The target is a histidine phosphatase family protein from the Terrabacteria group: MAAVGEGERATRVRRRRADRIRAPGRGRRAREVAQGVGPTRQQAPPRLDALKAARLRTFYAVRHAKAGSRSEWTGDDRKRPLNKKGLEQAEKLVSLLARYPIAAIYSSGYLRCVQTVRPLARSRKLEVKVSPSLEEGHGLEGLTEFLGDRSLDDVVLSTHGDIIDELVEDLVAREVIEPGEGGIDKGATWLLEADEHGMAVRARYIPAP

The starting design is a 70-residue minibinder: MKEELKEILFIIENMKDKLYSEITEIMEEISKNKDGESGKKKIEKIKSLQLQIDILEIMQKEVKEMLENA

The two are predicted to dock like this:
């Protein structure tokens, strides 16, 4: 009956404004004819190693978009698909994250998590790589495994609400964010900047589209 | 080389996307029309679509193995 998904949206007033767009993260500048208004710095190439060391590795933890009702699904829960609103959210994720230099996409093997990042993967000509660590029940350790892998940077991680809940609890406990900052909406993204030890030391919430 | 194999994987993913979208449409129809007899036919259609997806996943695994071994 009332499983239209209204309860899923209406009762969660966790939306945060999308003002994180102006965050001082690495921004792609708006397109502009870049005639140096003033003289640009010497064109000496910066050392590649120094540039990589100065910048924190970035991860985009995405909670899967809205899925069909669990109570109306009679098959394997791993195969329960996104509903129409969730499919629309997945398409909008393409433009929402367009400014970020995504290099790889990992996902829980649950269909809804894969579907959430499929349009993005398609637009970037990237594979959605399935990782059991991102599946429901693995806890925050599923994410920190990725954050601690020094070979990974600018990686999207599509996962579940339980893992995102633990992430938010950890960020609050370590005072990376304020209590109540951000949210847990389906389809939303936490942009995480990780240190060398796999600890997210900065975090920014990008509301669900 | 490997580019053709990657393009085939891309095509397969697009085909799966279309099938999953069709399943979502049918699920919403079932939710709106609670007649158990009509719903049974729609559930059978979903199972048919899932079979097509299963076949595509088998093909996908084969192409990925070719890509890794090339």
């Amino acid at each position: 009956m009332a499983a239209v998904g209204e309860g899923e949206r209406a009762t969660r007033v966790r939306r945060r404004r999308a003002d994180r767009i102006r965050a001082p993260g690495r921004g792609r500048r708006a397109r502009e004819v870049a005639q140096g208004v003033g003289p640009t710095r010497q064109q000496a190439p910066p050392r590649l190693d120094a540039l990589k060391a100065a910048r924190l590795r970035t991860f985009y933890a995405v909670r899967h978009a809205k899925a069909g009702s669990r109570s109306e699904w009679t098959g394997d829960d791993r195969k329960r698909p996104l509903n129409k609103k969730g499919l629309e959210q997945a398409e909008k994720l393409v433009s929402l994250l367009a400014r970020y230099p995504i290099a790889a996409i990992y996902s829980s093997g649950y269909l809804r998590c894969v579907q959430t990042v499929r349009p993005l993967a398609r637009s970037r000509k990237l594979e959605v790589k399935v990782s059991p660590s991102l599946e429901e029940g693995h806890g925050l350790e599923g994410l920190t495994e990725f954050l601690g892998d020094r070979s990974l940077d600018d990686v999207v991680l599509s996962t579940h609400g339980d893992i995102i809940d633990e992430l938010v609890e950890d960020l609050v406990a370590r005072e990376v964010i304020e209590p109540g900052e951000g949210g847990i909406d389906k389809g939303a993204t936490w942009l995480l900047e990780a240190d060398e030890h796999g600890m997210a030391v900065r975090a920014r919430y990008i509301p669900a589209p | 080389m490997k580019e053709e194999l990657k393009e085939i994987l891309f095509i397969i993913e697009n085909m799966k996307d279309k099938l999953y979208s069709e399943i979502t449409e049918i699920m919403e129809e079932i939710s709106k029309n609670k007649d158990g007899e009509s719903g049974k036919k729609k559930i059978e259609k979903i199972k048919s679509l899932q079979l097509q997806i299963d076949i595509l996943e088998i093909m996908q695994k084969e192409v990925k193995e070719m890509l890794e071994n090339a």

The site offers the binder three positive charges, Lys84, Arg118 and Arg122, along with the nonpolar side chains of Trp73, Leu87 and Leu111. The binder meets them with its first helix, while Lys64 on its second helix forms a salt bridge with target Glu127. Every structure and outcome here is computed, and none is measured. Each candidate is made from, and compared with, the best design so far, called the parent.

Problem: Binder Glu25, on the first helix, forms a salt bridge with target Lys84. What does Glu25→Tyr do?

Solution: It is predicted to impair binding, and no reliable pose emerges. A bulky, neutral ring is probably a poorer partner for the lysine than a carboxylate is.

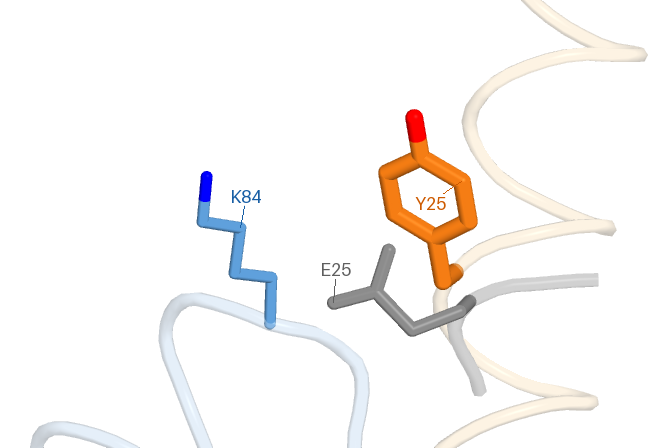
Glu25→Tyr beside target Lys84, with the old side chain in gray, the new one in orange and the target in blue. Dashes in these pictures mark polar contacts in a single prediction; only those that persist from model to model count as bonds in the text.

Problem: Binder Phe10 lies against target Arg122, while binder Glu13 and Glu25 pair with the charges of target Arg118 and Lys84. How does Phe10→Leu + Glu13→Tyr + Glu25→Gln fare?

Solution: Predicted affinity decreases, and the binder's placement becomes uncertain. Removing two acids from a basic site is a plausible cause, though no single replacement can be blamed.

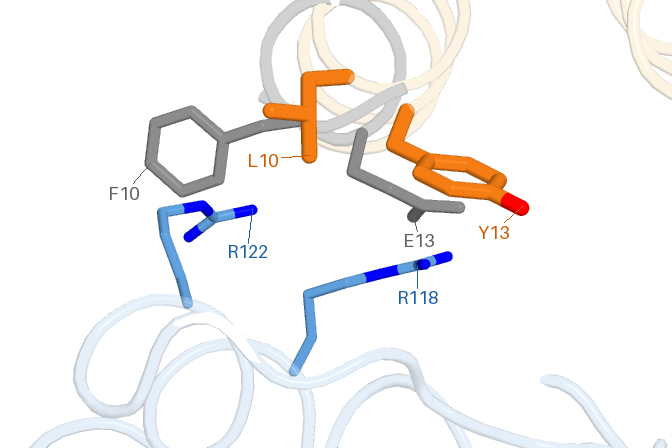
Glu13→Tyr and Phe10→Leu with target Arg118 and Arg122.

Problem: Tyr20, on the binder's first helix, rests on target Leu111. What follows from Tyr20→Leu?

Solution: The replacement is expected to hurt this parent. There is no dependable structure to inspect, but in the starting pose the shorter leucine may not reach the surface that the ring covers.

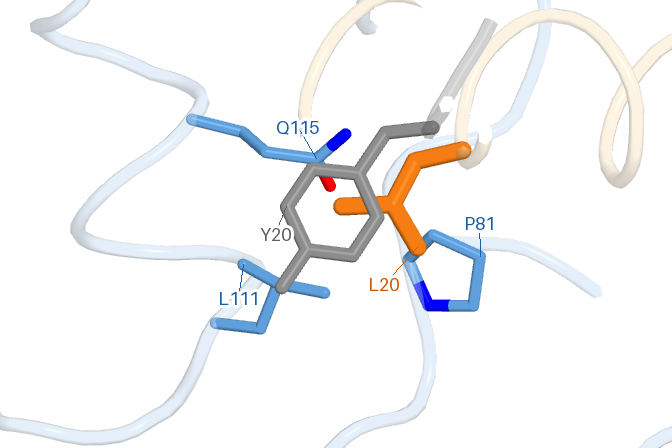
Tyr20→Leu near target Pro81, Leu111 and Gln115.

Problem: Binder Glu13 both lies along target Arg118 and forms a salt bridge with it. What happens with Glu13→Trp?

Solution: It is predicted to destabilize the complex, leaving no clear binding mode. Tryptophan can stack on arginine, but here that apparently does not make up for the lost charge pair.

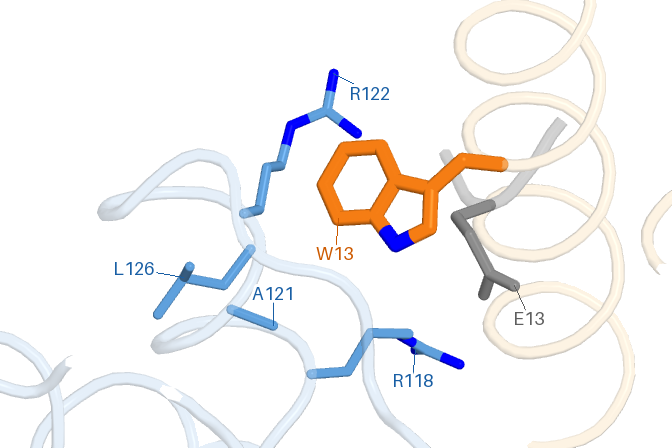
Glu13→Trp with target Arg118, Ala121, Arg122 and Leu126.

Problem: Binder Asp17 forms salt bridges with target Arg118 and Arg122, while binder Glu13 and Glu25 engage target Arg118 and Lys84. What about Glu13→Leu + Asp17→Thr + Glu25→Ala?

Solution: The combination is predicted to impair binding, and the candidate cannot be placed with confidence. It removes every acid forming a salt bridge from the first helix, which likely explains the loss.

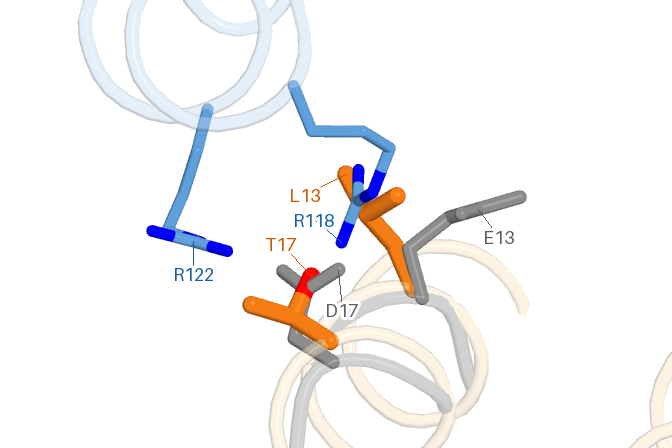
Asp17→Thr and Glu13→Leu, laid onto the parent's pose, with target Arg118 and Arg122.

Problem: Glu57, on the binder's second helix, only grazes target Lys79. Does Glu57→Lys matter?

Solution: It is expected to hurt, and the pose is unresolved. One reading is electrostatic: even at the rim, turning a negative charge positive may repel a basic target.

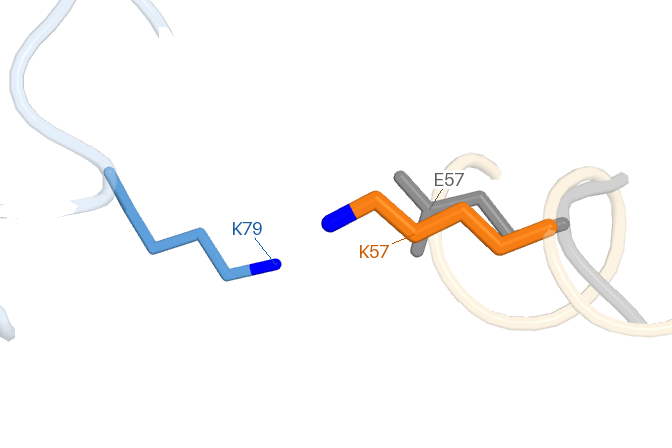
Glu57→Lys, laid onto the parent's pose, beside target Lys79.

Problem: On the first helix, binder Glu28 touches target Lys84 and hydrogen-bonds to its backbone. What is the effect of Glu28→Tyr?

Solution: Predicted affinity decreases, so the starting design remains the parent. No trustworthy pose shows why, but a large, uncharged ring may fit poorly beside the lysine.

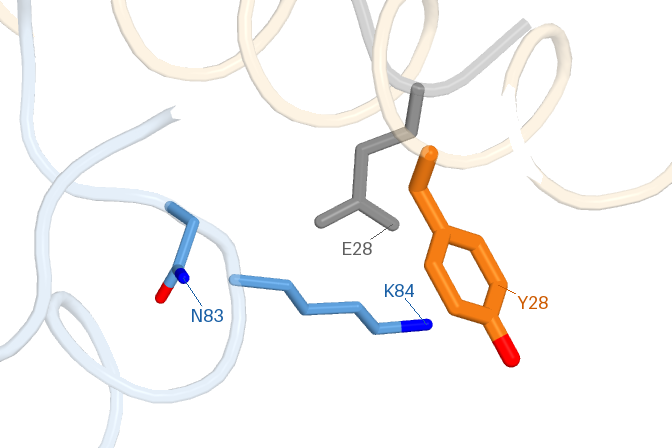
Glu28→Tyr next to target Asn83 and Lys84.

Problem: Ser21, on the binder's first helix, brushes target Leu87, and binder Glu25 and Glu28 both hold target Lys84. What comes of Ser21→Ala + Glu25→Asp + Glu28→Asp?

Solution: The set is predicted to improve binding, and this candidate becomes the parent. The binder adopts a different pose, with Ala21 nestled against target Asn83, Lys84 and Leu87. Asp25 touches target Lys84 without the former salt bridge, and Asp28 only skims target Ser69 and Glu72. Smaller side chains may let the helix settle closer while keeping its charge, but their separate contributions are unknown.

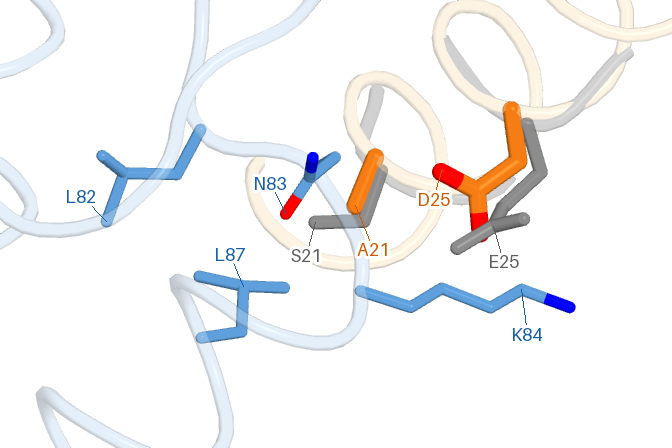
Ser21→Ala and Glu25→Asp with target Leu82, Asn83, Lys84 and Leu87, the old binder laid onto the new pose.

Problem: Binder Ala21 now sits against target Asn83, Lys84 and Leu87. How does the complex respond to Ala21→Met?

Solution: The replacement is predicted to destabilize it. The pose changes again, and Met21 keeps no consistent contact with the target. The space that takes a methyl group is probably too small for methionine.

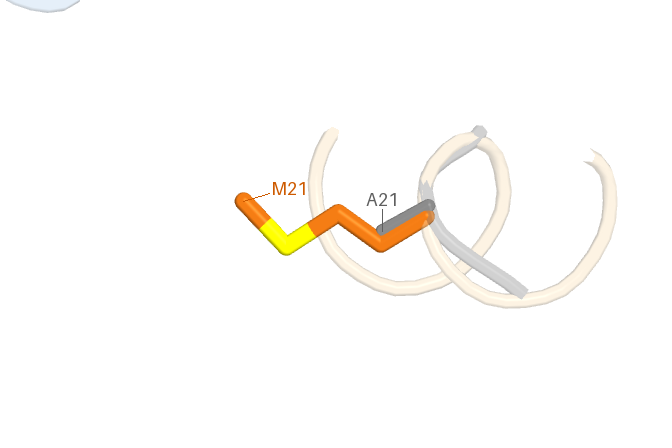
Ala21→Met, the old binder laid onto the new pose, with no target residue close enough to draw.

Problem: Ile53, on the binder's second helix, has no lasting contact with the target. What, if anything, does Ile53→Val change?

Solution: Predicted affinity increases, and the replacement is carried forward. Val53 makes no regular contact either, although binder Thr24 gains one with target Pro81. The contacts do not really explain the result; an adjustment between the helices is one possibility.

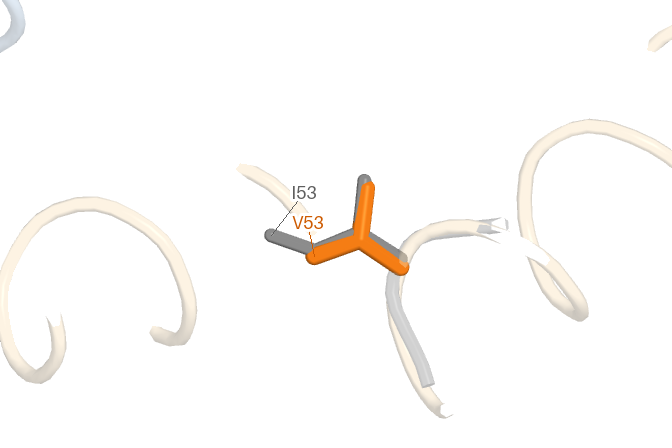
Ile53→Val, with no target residue near enough to appear.

Problem: Binder Phe10 still leans on target Arg122. Where does Phe10→Gln lead?

Solution: It is predicted to impair binding. Gln10 finds no stable partner, and the pose shifts. Binder Glu7 loses its salt bridge to target Arg122, and binder Asp17 picks up that arginine while letting go of target Leu87 and Gln115. New contacts from binder Ile23 to target Trp73 and Pro81 do not compensate. The aromatic ring may hold this end of the helix in place.

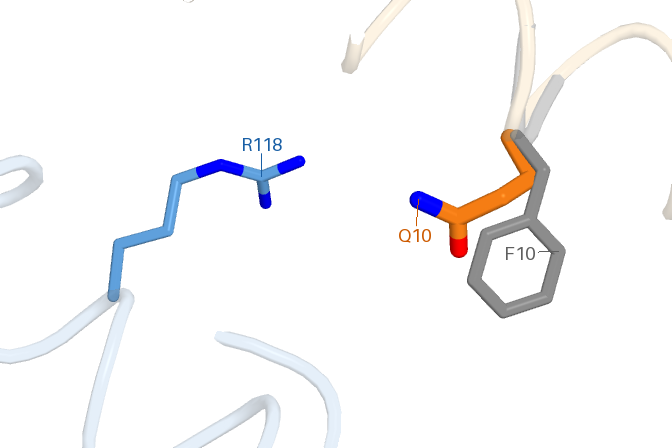
Phe10→Gln with target Arg118, the old binder laid onto the new pose.

Problem: Thr24, on the binder's first helix, meets the target's loop residues Gly68, Pro81 and Asn83. What does Thr24→Val bring?

Solution: It is predicted to stabilize the complex, giving a new parent. Val24 keeps those neighbors and adds target Trp73. Exchanging a hydroxyl for a methyl preserves the branched shape and likely suits the nonpolar tryptophan and proline rings better.

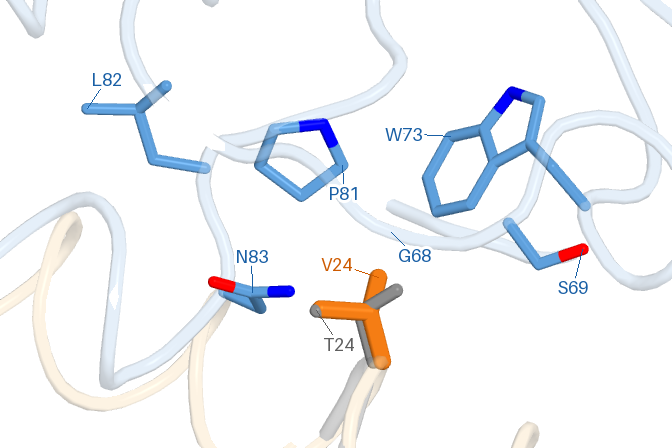
Thr24→Val among target Gly68, Ser69, Trp73, Pro81, Leu82 and Asn83.

Problem: Binder Asp17 touches target Leu87 and Gln115, hydrogen-bonds to the latter, and forms a salt bridge with target Arg118. How does Asp17→Gly turn out?

Solution: Predicted affinity decreases sharply, and no credible pose remains. Glycine has no side chain to make these interactions and also tends to loosen helices, so both effects may contribute.

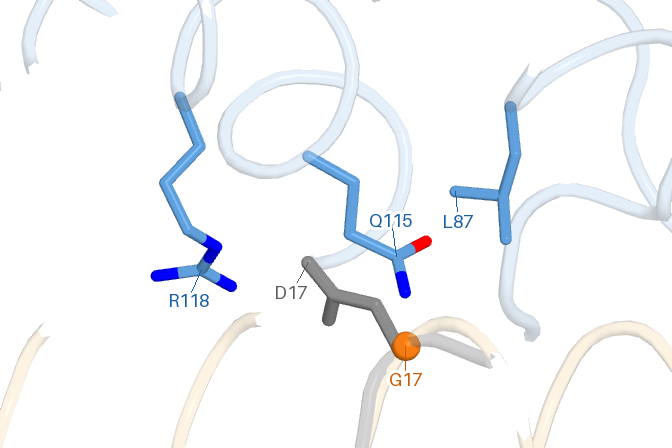
Asp17→Gly, laid onto the parent's pose, with target Leu87, Gln115 and Arg118.

Problem: Early in the first helix, binder Glu7 forms a salt bridge with target Arg122, which binder Ile11 just reaches. Binder Ala21 adjoins target Asn83, Lys84 and Leu87. What results from Glu7→Gln + Ile11→Val + Ala21→Pro?

Solution: The combination is expected to hurt greatly. Gln7 and Val11 have no persistent target contact, while Pro21 keeps alanine's neighbors and adds target Leu82. The pose slips, and binder Asp17 trades its packing against target Leu87 and Gln115 for a salt bridge to target Arg122. Proline may distort the helix and the lost charge may matter too, but this candidate cannot separate the causes.

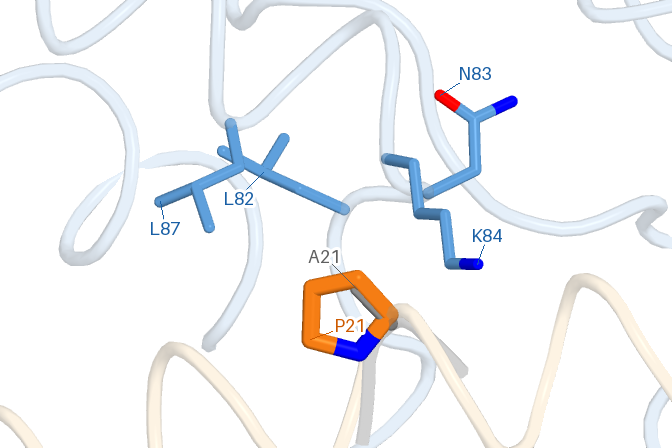
Ala21→Pro with target Leu82, Asn83, Lys84 and Leu87.

Problem: In the current parent, binder Tyr20 lies against target Pro81 and Leu111. What does Tyr20→Leu do in this setting?

Solution: Here it is predicted to improve binding, and it is kept. Leu20 retains target Pro81 but gives up Leu111, and binder Met27 loses target Trp73, so the contacts alone do not account for the gain. The same replacement is expected to hurt the starting design, which suggests that a compact side chain suits this position only once the pose and neighbors have changed.

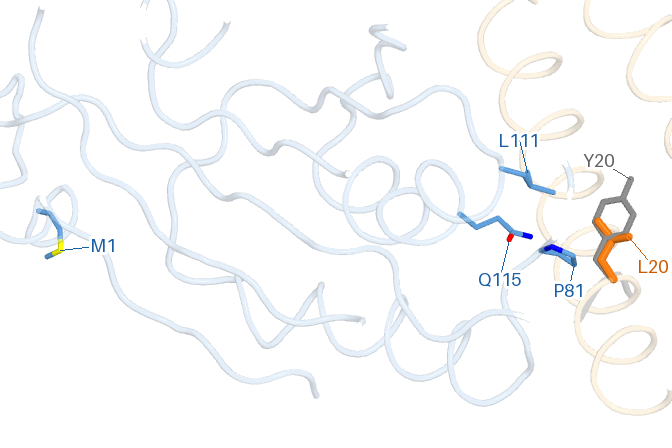
Tyr20→Leu with target Pro81, Leu111 and Gln115.

That candidate is the best overall and is predicted to bind far better than the starting design. It carries Tyr20→Leu + Ser21→Ala + Thr24→Val + Glu25→Asp + Glu28→Asp + Ile53→Val, and its interface is modelled with confidence.

Its sequence is: MKEELKEILFIIENMKDKLLAEIVDIMDEISKNKDGESGKKKIEKIKSLQLQVDILEIMQKEVKEMLENA

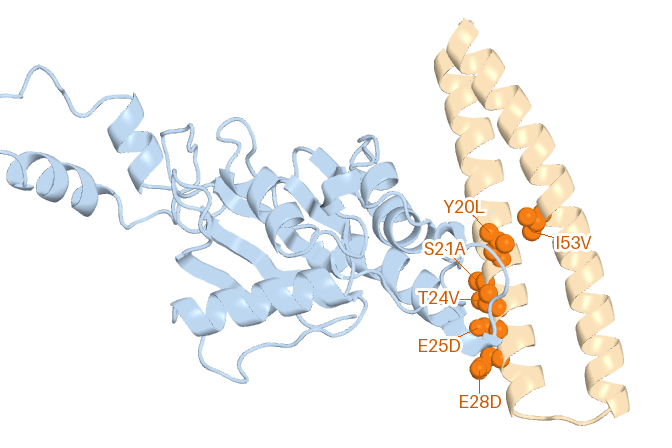
The whole final complex, with the target in pale blue, the binder in pale orange and the side chains that differ from the start as orange spheres.

What, then, does this target want? The predictions favor a helix that offers acids to its basic residues and compact nonpolar groups to its loops. At one end, the binder's aromatic Phe10 covers target Arg122, and its acidic Glu13 and Asp17 pair with target Arg118, with Asp17 also hydrogen-bonding to target Gln115. In the middle, binder Leu20 meets target Pro81, the small Ala21 fits against target Asn83, Lys84 and Leu87, and Val24 lies among target Gly68, Trp73, Pro81 and Asn83. Binder Glu22 and Asp25 set acidic side chains against target Lys84, and binder Ser31 touches target Glu72.

The predictions disfavor stripping away the interface acids, reversing the charge at binder position 57, putting glutamine at 10 or glycine at 17, and adding bulk at 21, 25 or 28. Proline at 21 is suspect, though it appears only alongside other replacements. They also favor valine over isoleucine at 53, which has no steady contact with the target, and their preference for leucine at 20 depends on the rest of the design.